# Fitting an antibody to a Maribellus thioredoxin family protein

How does one binding surface accommodate oily side chains, acids and arginines at once? This site on a thioredoxin family protein from Maribellus mixes all three across helix, strand and loop. Covering its hydrophobic groups risks cutting nearby charges off from water.

Target sequence: MIVAKNEIVSAKLENLQNKYLLEILDNSFQFNPEMRLSTVYEDTLSFIDILSKEPKLIFYFSGLTCESCVQSELLRLKGKSKDIDSDNIILLVAYENIRSLFLMCRSNEVNYPAYIILEDSFGLNADAQHLPYYFVADDYLWMKDFFAIDQNTPEITDKYLEIIFSKYFQ

Starting antibody Fv: VH: QVQLQQWGAGLLKPSETLSLTCAVYGVSSRRYISYWIRQPPGKGLEWIGEIFNRGYGFYNPSLKSRVTISVDTSKNQFSLKLSSVTAADTAVYYCARLLFYSDGFPDGNTLIWGQGTMVTVSS VL: DIQMTQSPSSLSASVGDRVTITCRASQSIGITVNWYQQKPGKAPKLLIYANSFLASGVPSRFSGSGSGTDFTLTISSLQPEDFATYYCQQENSDTGTFGQGTKLEIK

The two are predicted to dock like this:
């Protein structure tokens, strides 16, 4: 009983330490404006084309992100963004093909703009761990407010979204 | 009203190429997914493949080496070719199309089917 | 490839009955399951997509449930027009494999 409780607490501490380090390492990144994206309609565009002077909240995940984790986070995002223009939130997905994007959008009733990255990932440290994350971007192309998602502490994700919506989307 | 009409030769000899065409009437949507599905007599449905509106296709692995699906957006048509047919390819062939009603996101509510074409491969 | 096994192969039921048809995937497919109805001599009709969403124009007596490998189509109160063959389909892993079908006969 005490050993099992200590193992649970130790695992949570390791996850939070990892998250803290990722948020230091990955929060200083300049995007490639020419990164190629695709819609479910096979329209090809560049990363700069989905950005503007107005900030966008980007939710990034990959085919290696667990399906239930993506579903839970989309439910959270929908619940927190009811008063936010859906065009201010973008899904950016590292899937193998547009059929996978189509099925994900269909299964989750996604109403945000969603794009597949046609190239490799951004190359962040979080990408090497196949972790989902949030960040804010505009046409200045710098990463803002990077947040590595830890499903074991969903209350921290709730607070992050509340802060971001207050900071950028009032 | 949206309707699909399909046509093509219904009697083939072994080793010939099956060729079917499906035309879509009553809508000029540019956002869709197109499907081919077949059903041998007295048996269940078999997915042949699907193609997105600009030509990106997905195929049943057991048929992939013999099958081609094409789309002609100017005629609002799509086609199936299946090479080197045998008696095992005898089936009713259906075309179908999923239309997207919402910009940016699929609406999985409406899948429209052709009337079906019986194809018999004789000896 | 992912195989889909339906049960039962056939069943008989009376108008007003609750009917369940099950489908088992050979590996986990999340919720990427569709259900179809087909009447003799007709093209199939989409009933349920992504496990639980009703297709346009489908009566609310039809419902889908399950996850992973085990999925169920339920007709809550069988109507005379519901006699047909029913198929599940998986859309995981870049394929679209159908189950072998379940024939529902109205008694």
């Amino acid at each position: 009983m005490i050993v099992a409780k200590n193992e649970i607490v130790s695992a949570k501490l390791e996850n939070l330490q990892n998250k803290y380090l990722l948020e230091i390492l990955d929060n200083s990144f300049q995007f490639n404006p020419e990164m190629r994206l695709s819609t479910v309609y096979e329209d090809t565009l560049s990363f700069i084309d989905i950005l503007s002077k107005e900030p966008k909240l980007i939710f990034y995940f990959s085919g290696l992100t667990c399906e239930s984790c993506v579903q839970s986070e989309l439910l959270r995002l929908k619940g927190k963004s009811k008063d936010i223009d859906s065009d201010n939130i973008i899904l950016l997905v590292a899937y193998e093909n547009i059929r996978s994007l189509f099925l994900m959008c269909r299964s989750n009733e996604v109403n945000y703009p969603a794009y597949i990255i046609l190239e490799d990932s951004f190359g962040l440290n979080a990408d090497a761990q196949h972790l989902p994350y949030y960040f804010v971007a505009d046409d200045y192309l710098w990463m803002k407010d990077f947040f590595a998602i830890d499903q074991n502490t969903p209350e921290i994700t709730d607070k992050y979204l509340e802060i971001i919506f207050s900071k950028y989307f009032q | 009203q949206v309707q699909l009409q399909q046509w093509g030769a219904g009697l083939l000899k072994p080793s010939e190429t099956l060729s079917l065409t499906c035309a879509v009437y009553g809508v000029s949507s540019r956002r869709y997914i197109s499907y081919w599905i077949r059903q041998p007599p007295g048996k269940g449905l078999e997915w042949i493949g699907e193609i997105f509106n600009r030509g990106y296709g997905f195929y049943n692995p057991s048929l992939k080496s013999r099958v081609t699906i094409s789309v002609d957006t100017s005629k609002n048509q799509f086609s199936l070719k299946l090479s080197s047919v045998t008696a095992a390819d005898t089936a009713v062939y259906y075309c179908a199309r999923l239309l997207f009603y919402s910009d940016g996101f699929p609406d999985g509510n409406t899948l429209i089917w052709g009337q079906g074409t019986m194809v018999t491969v004789s000896s | 490839d992912i195989q889909m096994t339906q049960s039962p192969s056939s069943l008989s039921a009376s108008v007003g009955d609750r009917v369940t048809i099950t489908c088992r995937a050979s590996q986990s497919i999340g919720i990427t399951v569709n259900w179809y109805q087909q009447k003799p001599g007709k093209a199939p009709k989409l009933l349920i997509y992504a496990n639980s969403f009703l297709a346009s124009g489908v009566p609310s007596r039809f419902s889908g449930s399950g996850s992973g490998t085990d999925f169920t189509l339920t007709i809550s109160s069988l109507q005379p027009e519901d006699f047909a063959t029913y198929y599940c389909q998986q859309e995981n892993s870049d394929t679209g494999t159908f189950g072998q079908g379940t024939k529902l006969e109205i008694k």

Every verdict on binding here is a prediction, scored from a computed structure rather than measured. Antibody residues carry VH or VL and are numbered sequentially along each chain; residues without a chain name belong to the target. Each mutant is built on the current lead, initially the starting design, and compared with it.

## 1. What do VL F53→V and VL T95→R do?

VL F53 rests against E109, and VL T95 makes a backbone hydrogen bond to R99. The mutant ranks about the same and is not kept.

Both contacts survive, while VL N92 gains a backbone bond to R99 and VL D94 loses its bond to N97. A backbone contact plausibly tolerates a different side chain.

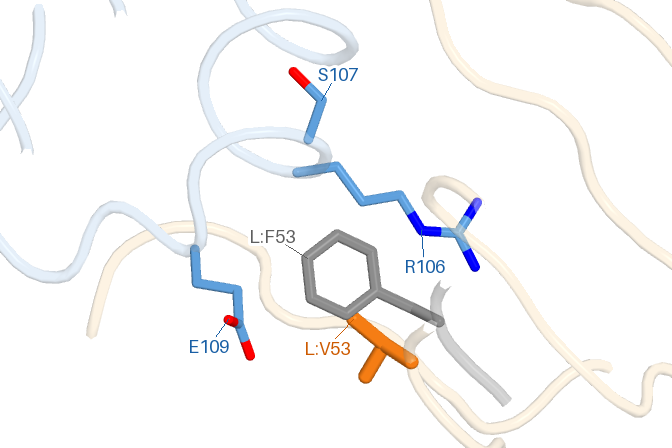
VL F53→V near R106, S107 and E109, with the old side chain gray, the new one orange and target residues blue. Only one of the repeated predictions is pictured each time, with dashes for its possible hydrogen bonds; a bond that most other predictions lack is treated as absent in the text.

## 2. How do VH L98→F and VL G96→P fare?

VH L98 lies against F102, while VL G96 only grazes R99. This mutant is a far poorer predicted binder and is discarded.

The new residues contact F102 and R99 respectively, but backbone bonds from VH G108 to R106 and VL T95 to R99 disappear. Extra bulk or a stiffer backbone may shift the loops, though the pairing hides which matters.

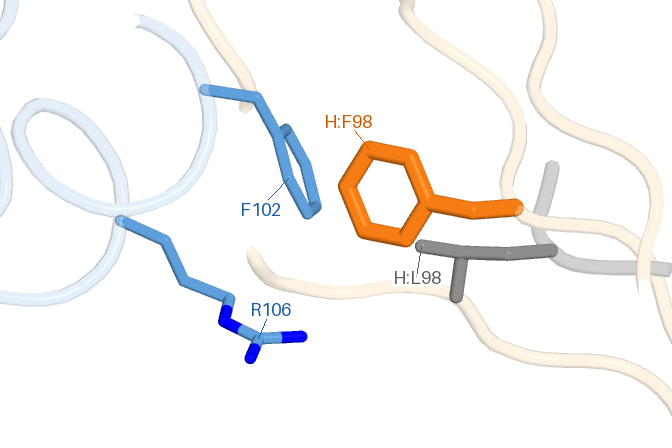
VH L98→F beside F102 and R106.

## 3. What happens with VH Y56→T?

VH Y56, in CDR-H2, touches N97 and I98 and makes a backbone hydrogen bond to E42. The mutant ranks higher and becomes the current lead.

Threonine keeps that bond and adds a side-chain hydrogen bond to E42. Its hydroxyl, held close to the backbone, seems better placed for this acid than tyrosine's.

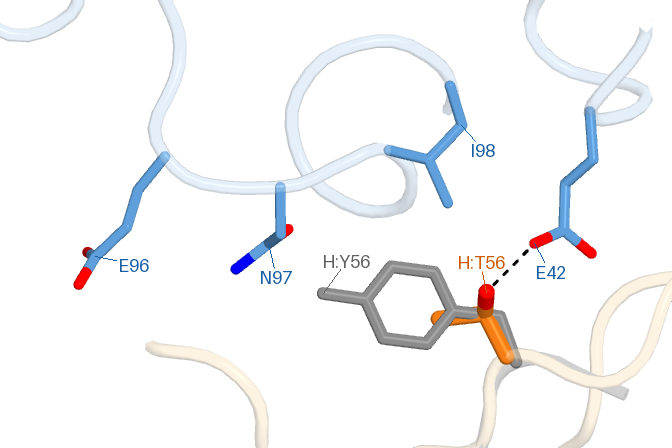
VH Y56→T among E42, E96, N97 and I98.

## 4. What follows from VH F58→D?

The VH F58 ring covers N97, I98 and R99. The edit is predicted to be harmful, so phenylalanine stays.

Aspartate finds no lasting contact despite the nearby arginine, and VH F52 loses touch with R99 and F102. A broad packing surface apparently matters more here than an opposite charge.

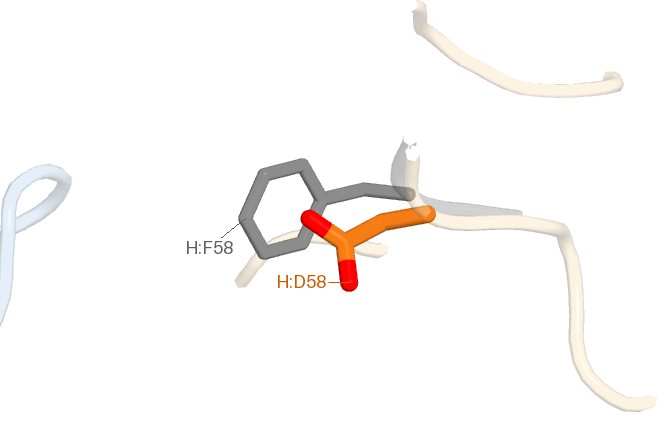
VH F58→D, with the old binder overlaid on the new pose.

## 5. What does VH F52→N change?

VH F52 nestles among E42, I98, R99 and F102. The mutant ranks far lower and is dropped.

Its placement on the target is too uncertain to read contacts from. A small polar amide probably cannot fill the space the ring occupies.

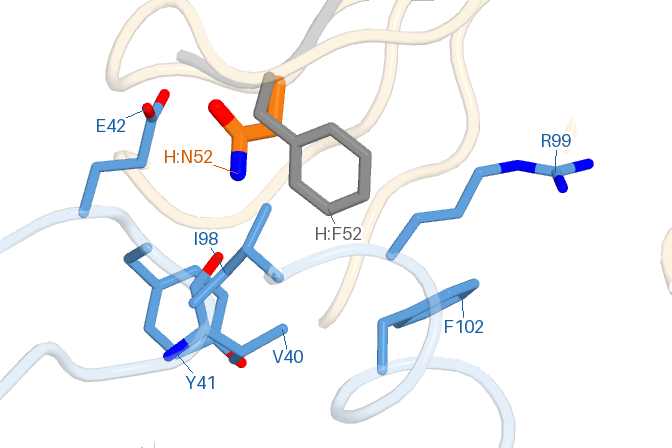
VH F52→N overlaid on the earlier pose, near E42, I98, R99 and F102.

## 6. What about VH F52→V with VH F100→G?

Both rings touch F102, with VH F52 also reaching E42, I98 and R99, and VH F100 reaching Y41. The result is far inferior by the score, and the current lead stands.

Again no reliable binding arrangement emerges. Lost aromatic surface is the likely cause, although the effect of VH F100→G alone is unknown.

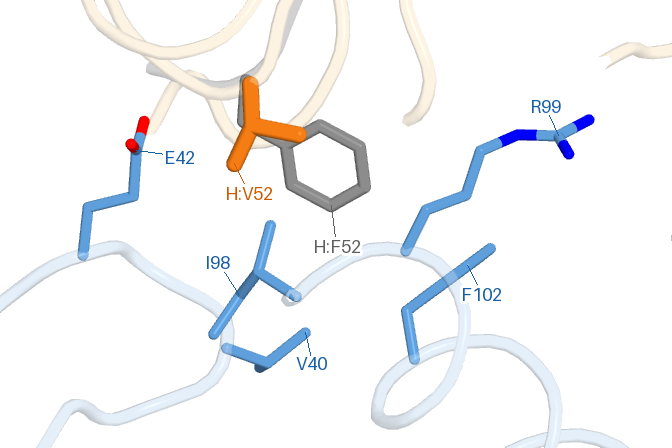
VH F52→V overlaid on the earlier pose, near V40, E42, I98, R99 and F102.

## 7. How does VH F105→L compare?

In the current lead, VH F105 of CDR-H3 contacts V40, C105 and A114. The edit is predicted to be harmless but brings no gain, so it is left behind.

Leucine settles against V110, N111 and Y112 instead. This region seems to offer a hydrophobic side chain more than one resting place.

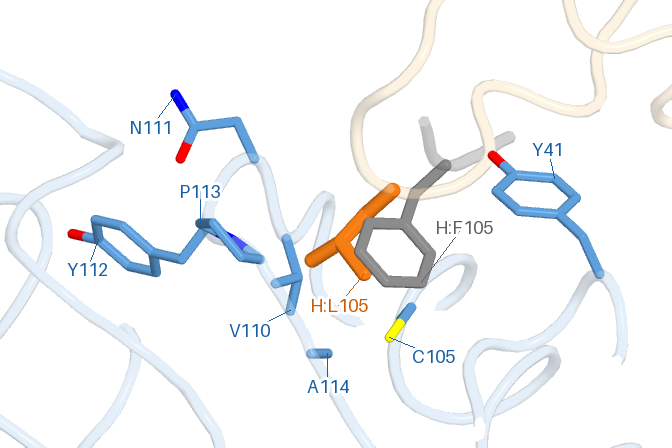
VH F105→L near C105, V110, N111, Y112 and A114.

## 8. What comes of VH R31→W and VL G96→D?

VH R31 leans on Y41, and VL G96 scarcely reaches R99. The ranking hardly moves, and neither edit is adopted.

Tryptophan still meets Y41, and aspartate forms a salt bridge with R99. That arginine already has acidic partners, so another may only repay the cost of shedding its water.

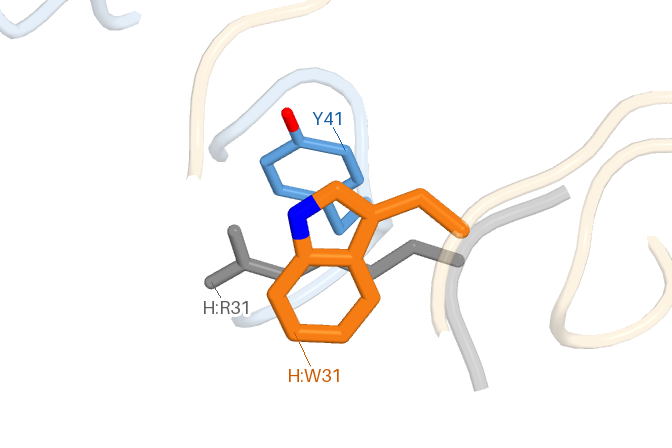
VH R31→W beside Y41.

## 9. What do VH N53→P and VH R54→K do?

VH N53 touches Y41 and hydrogen bonds to its backbone. VH R54 contacts E42, makes a backbone bond to it and pairs with D43. The mutant is a better predicted binder, and both edits carry forward.

Lysine preserves arginine's contacts, while proline touches Y41 without the hydrogen bond. These contacts do not explain the gain; proline may help hold CDR-H2 in shape.

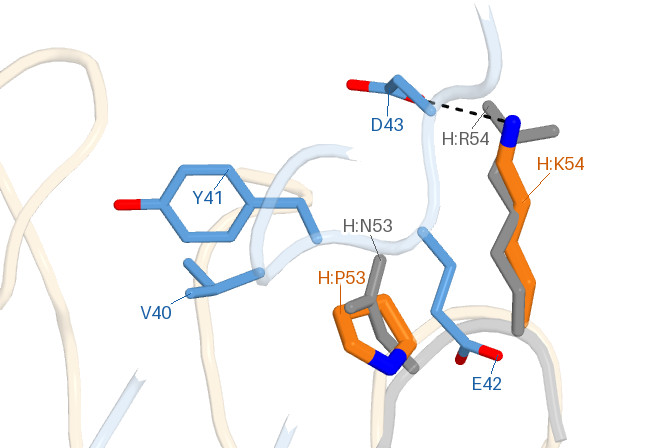
VH N53→P and VH R54→K alongside V40, Y41, E42 and D43.

## 10. How do VH K54→S and VH P106→F fare?

VH K54 contacts E42 and forms a salt bridge with D43, while VH P106 sits against F102. Together the edits rank lower and are set aside.

Serine hydrogen bonds to E42, but the salt bridge goes, as does the backbone bond from VH G55 to E42. The new phenylalanine meets C105 and V110. Weakened pairing with the acidic strand is a plausible cause, though either edit could contribute.

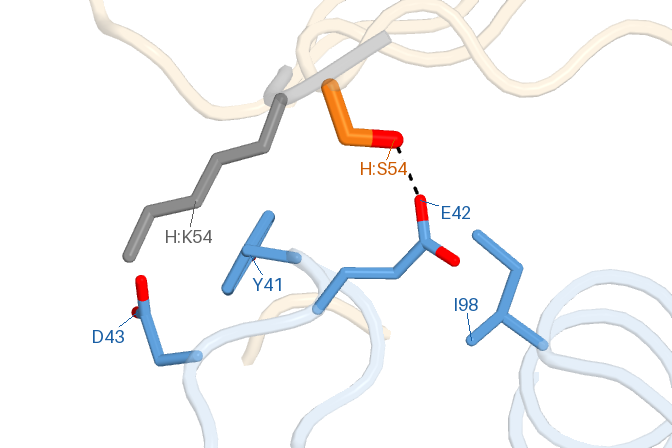
VH K54→S near Y41, E42, D43 and I98.

## 11. What happens with VH F52→Y and VH P106→Q?

VH F52 contacts E42, I98, R99 and F102, sharing the last with VH P106. Superior by the score, this mutant becomes the current lead.

Tyrosine trades F102 for V40 and retains the rest. Glutamine lies against N111, and neighboring VH F105 gains a backbone-to-backbone hydrogen bond with V110. Keeping a ring in CDR-H2 while freeing CDR-H3 from proline may explain this, but neither edit can claim sole credit.

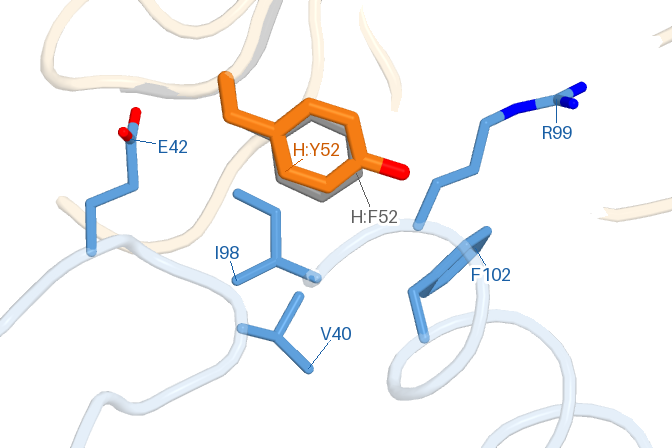
VH F52→Y amid V40, E42, I98, R99 and F102.

## 12. What follows from VH F58→R?

VH F58 still spans N97, I98 and R99. The edit is predicted to be very harmful and is rejected.

The new arginine presses a positive charge against R99, which loses its salt bridge with VH E50. Repulsion probably compounds the loss of the ring, since aspartate also ranks lower here.

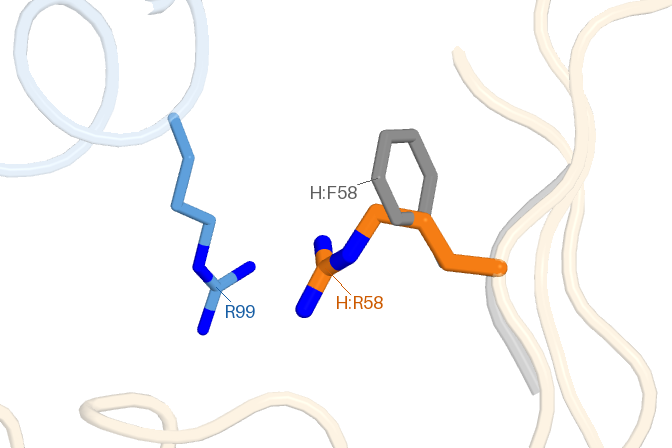
VH F58→R beside R99, with the old binder overlaid on the new pose.

## 13. What does VL D94→G change?

By now VL D94 only brushes R99. The mutant ranks about level with the current lead, which stays.

Glycine is equally peripheral, suggesting this side chain contributes little. R99 also loses its VL E91 salt bridge and VL N92 backbone bond, and the contacts do not show why that is tolerated.

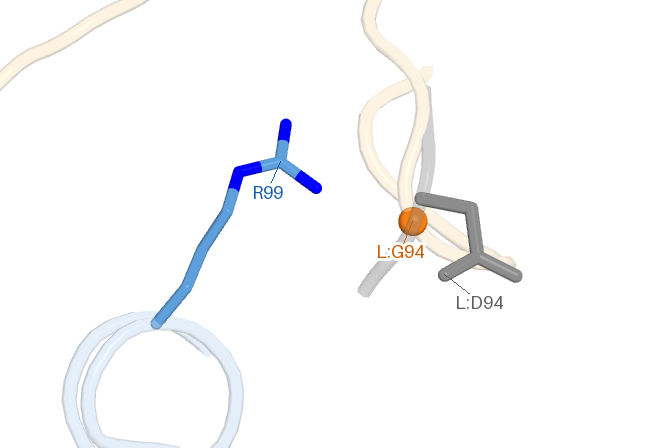
VL D94→G near R99.

## 14. How does VH N109→W compare?

VH N109 hydrogen bonds to R106. With tryptophan there, the antibody is a poorer predicted binder, so asparagine remains.

The large ring contacts F102 and R106, but the hydrogen bond is gone and VH F100 loses Y41 and F102. The added bulk appears to displace existing packing.

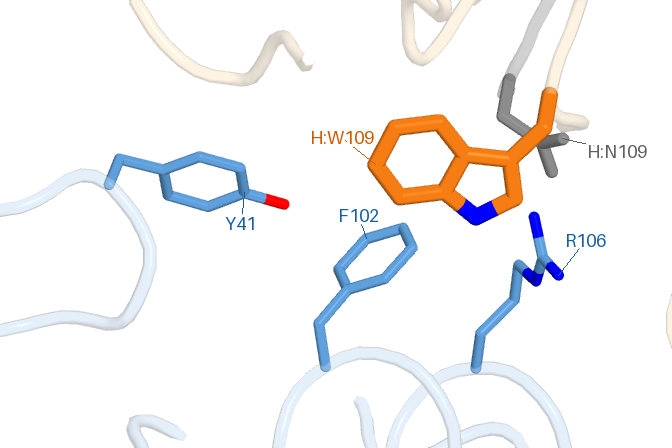
VH N109→W near Y41, F102 and R106.

## 15. What comes of VH P53→T and VL A50→L?

VH P53 touches Y41, and VL A50 touches S107. The pair ranks lower, and neither edit is kept.

Threonine retains Y41 and adds a backbone bond to E42, while leucine reaches both R106 and S107. However, the VH F105 bond to V110 disappears, along with R99's contact with VH W47 and salt bridge with VL E91. A looser CDR-H2 or crowding by leucine could be responsible.

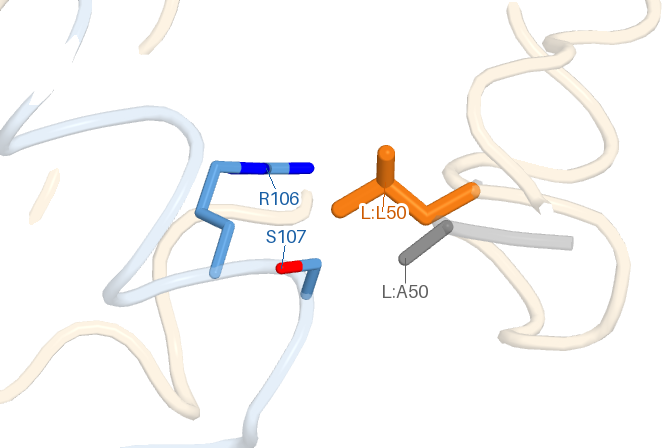
VL A50→L beside R106 and S107.

## What this target wants

The best design is mutant 11, which carries VH F52→Y, VH N53→P, VH R54→K, VH Y56→T and VH P106→Q. It is a far better predicted binder than the start, with a confidently modeled interface.

Final sequence: VH: QVQLQQWGAGLLKPSETLSLTCAVYGVSSRRYISYWIRQPPGKGLEWIGEIYPKGTGFYNPSLKSRVTISVDTSKNQFSLKLSSVTAADTAVYYCARLLFYSDGFQDGNTLIWGQGTMVTVSS VL: DIQMTQSPSSLSASVGDRVTITCRASQSIGITVNWYQQKPGKAPKLLIYANSFLASGVPSRFSGSGSGTDFTLTISSLQPEDFATYYCQQENSDTGTFGQGTKLEIK

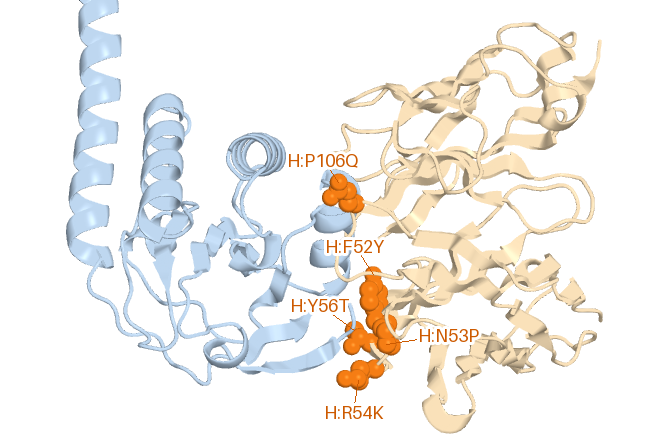
The final complex, with the target pale blue, the binder pale orange and side chains that differ from the start as orange spheres.

The predictions favor aromatic rings at VH 52 and VH 58, against I98 and R99. Along the acidic E42–D43 strand, they favor a short hydroxyl side chain at VH 56, plus proline at VH 53 together with positively charged lysine at VH 54.

In the preferred model, VH E50 balances the charge of R99 while the CDR-L3 backbone hydrogen bonds to it. Hydrophobic VH L98 and VH F100 cover F102, and polar VH Q106 and VH N109 meet N111 and R106 respectively, though most of these roles are not tested individually. VH 31, VH 105, VL 53, VL 94 and VL 95 tolerate the replacements tried.

The predictions disfavor small side chains at VH 52, either charge at VH 58 and tryptophan at VH 109. Added bulk at VH 98, VH 106 or VL 50 is also suspect, although that evidence comes only from paired edits.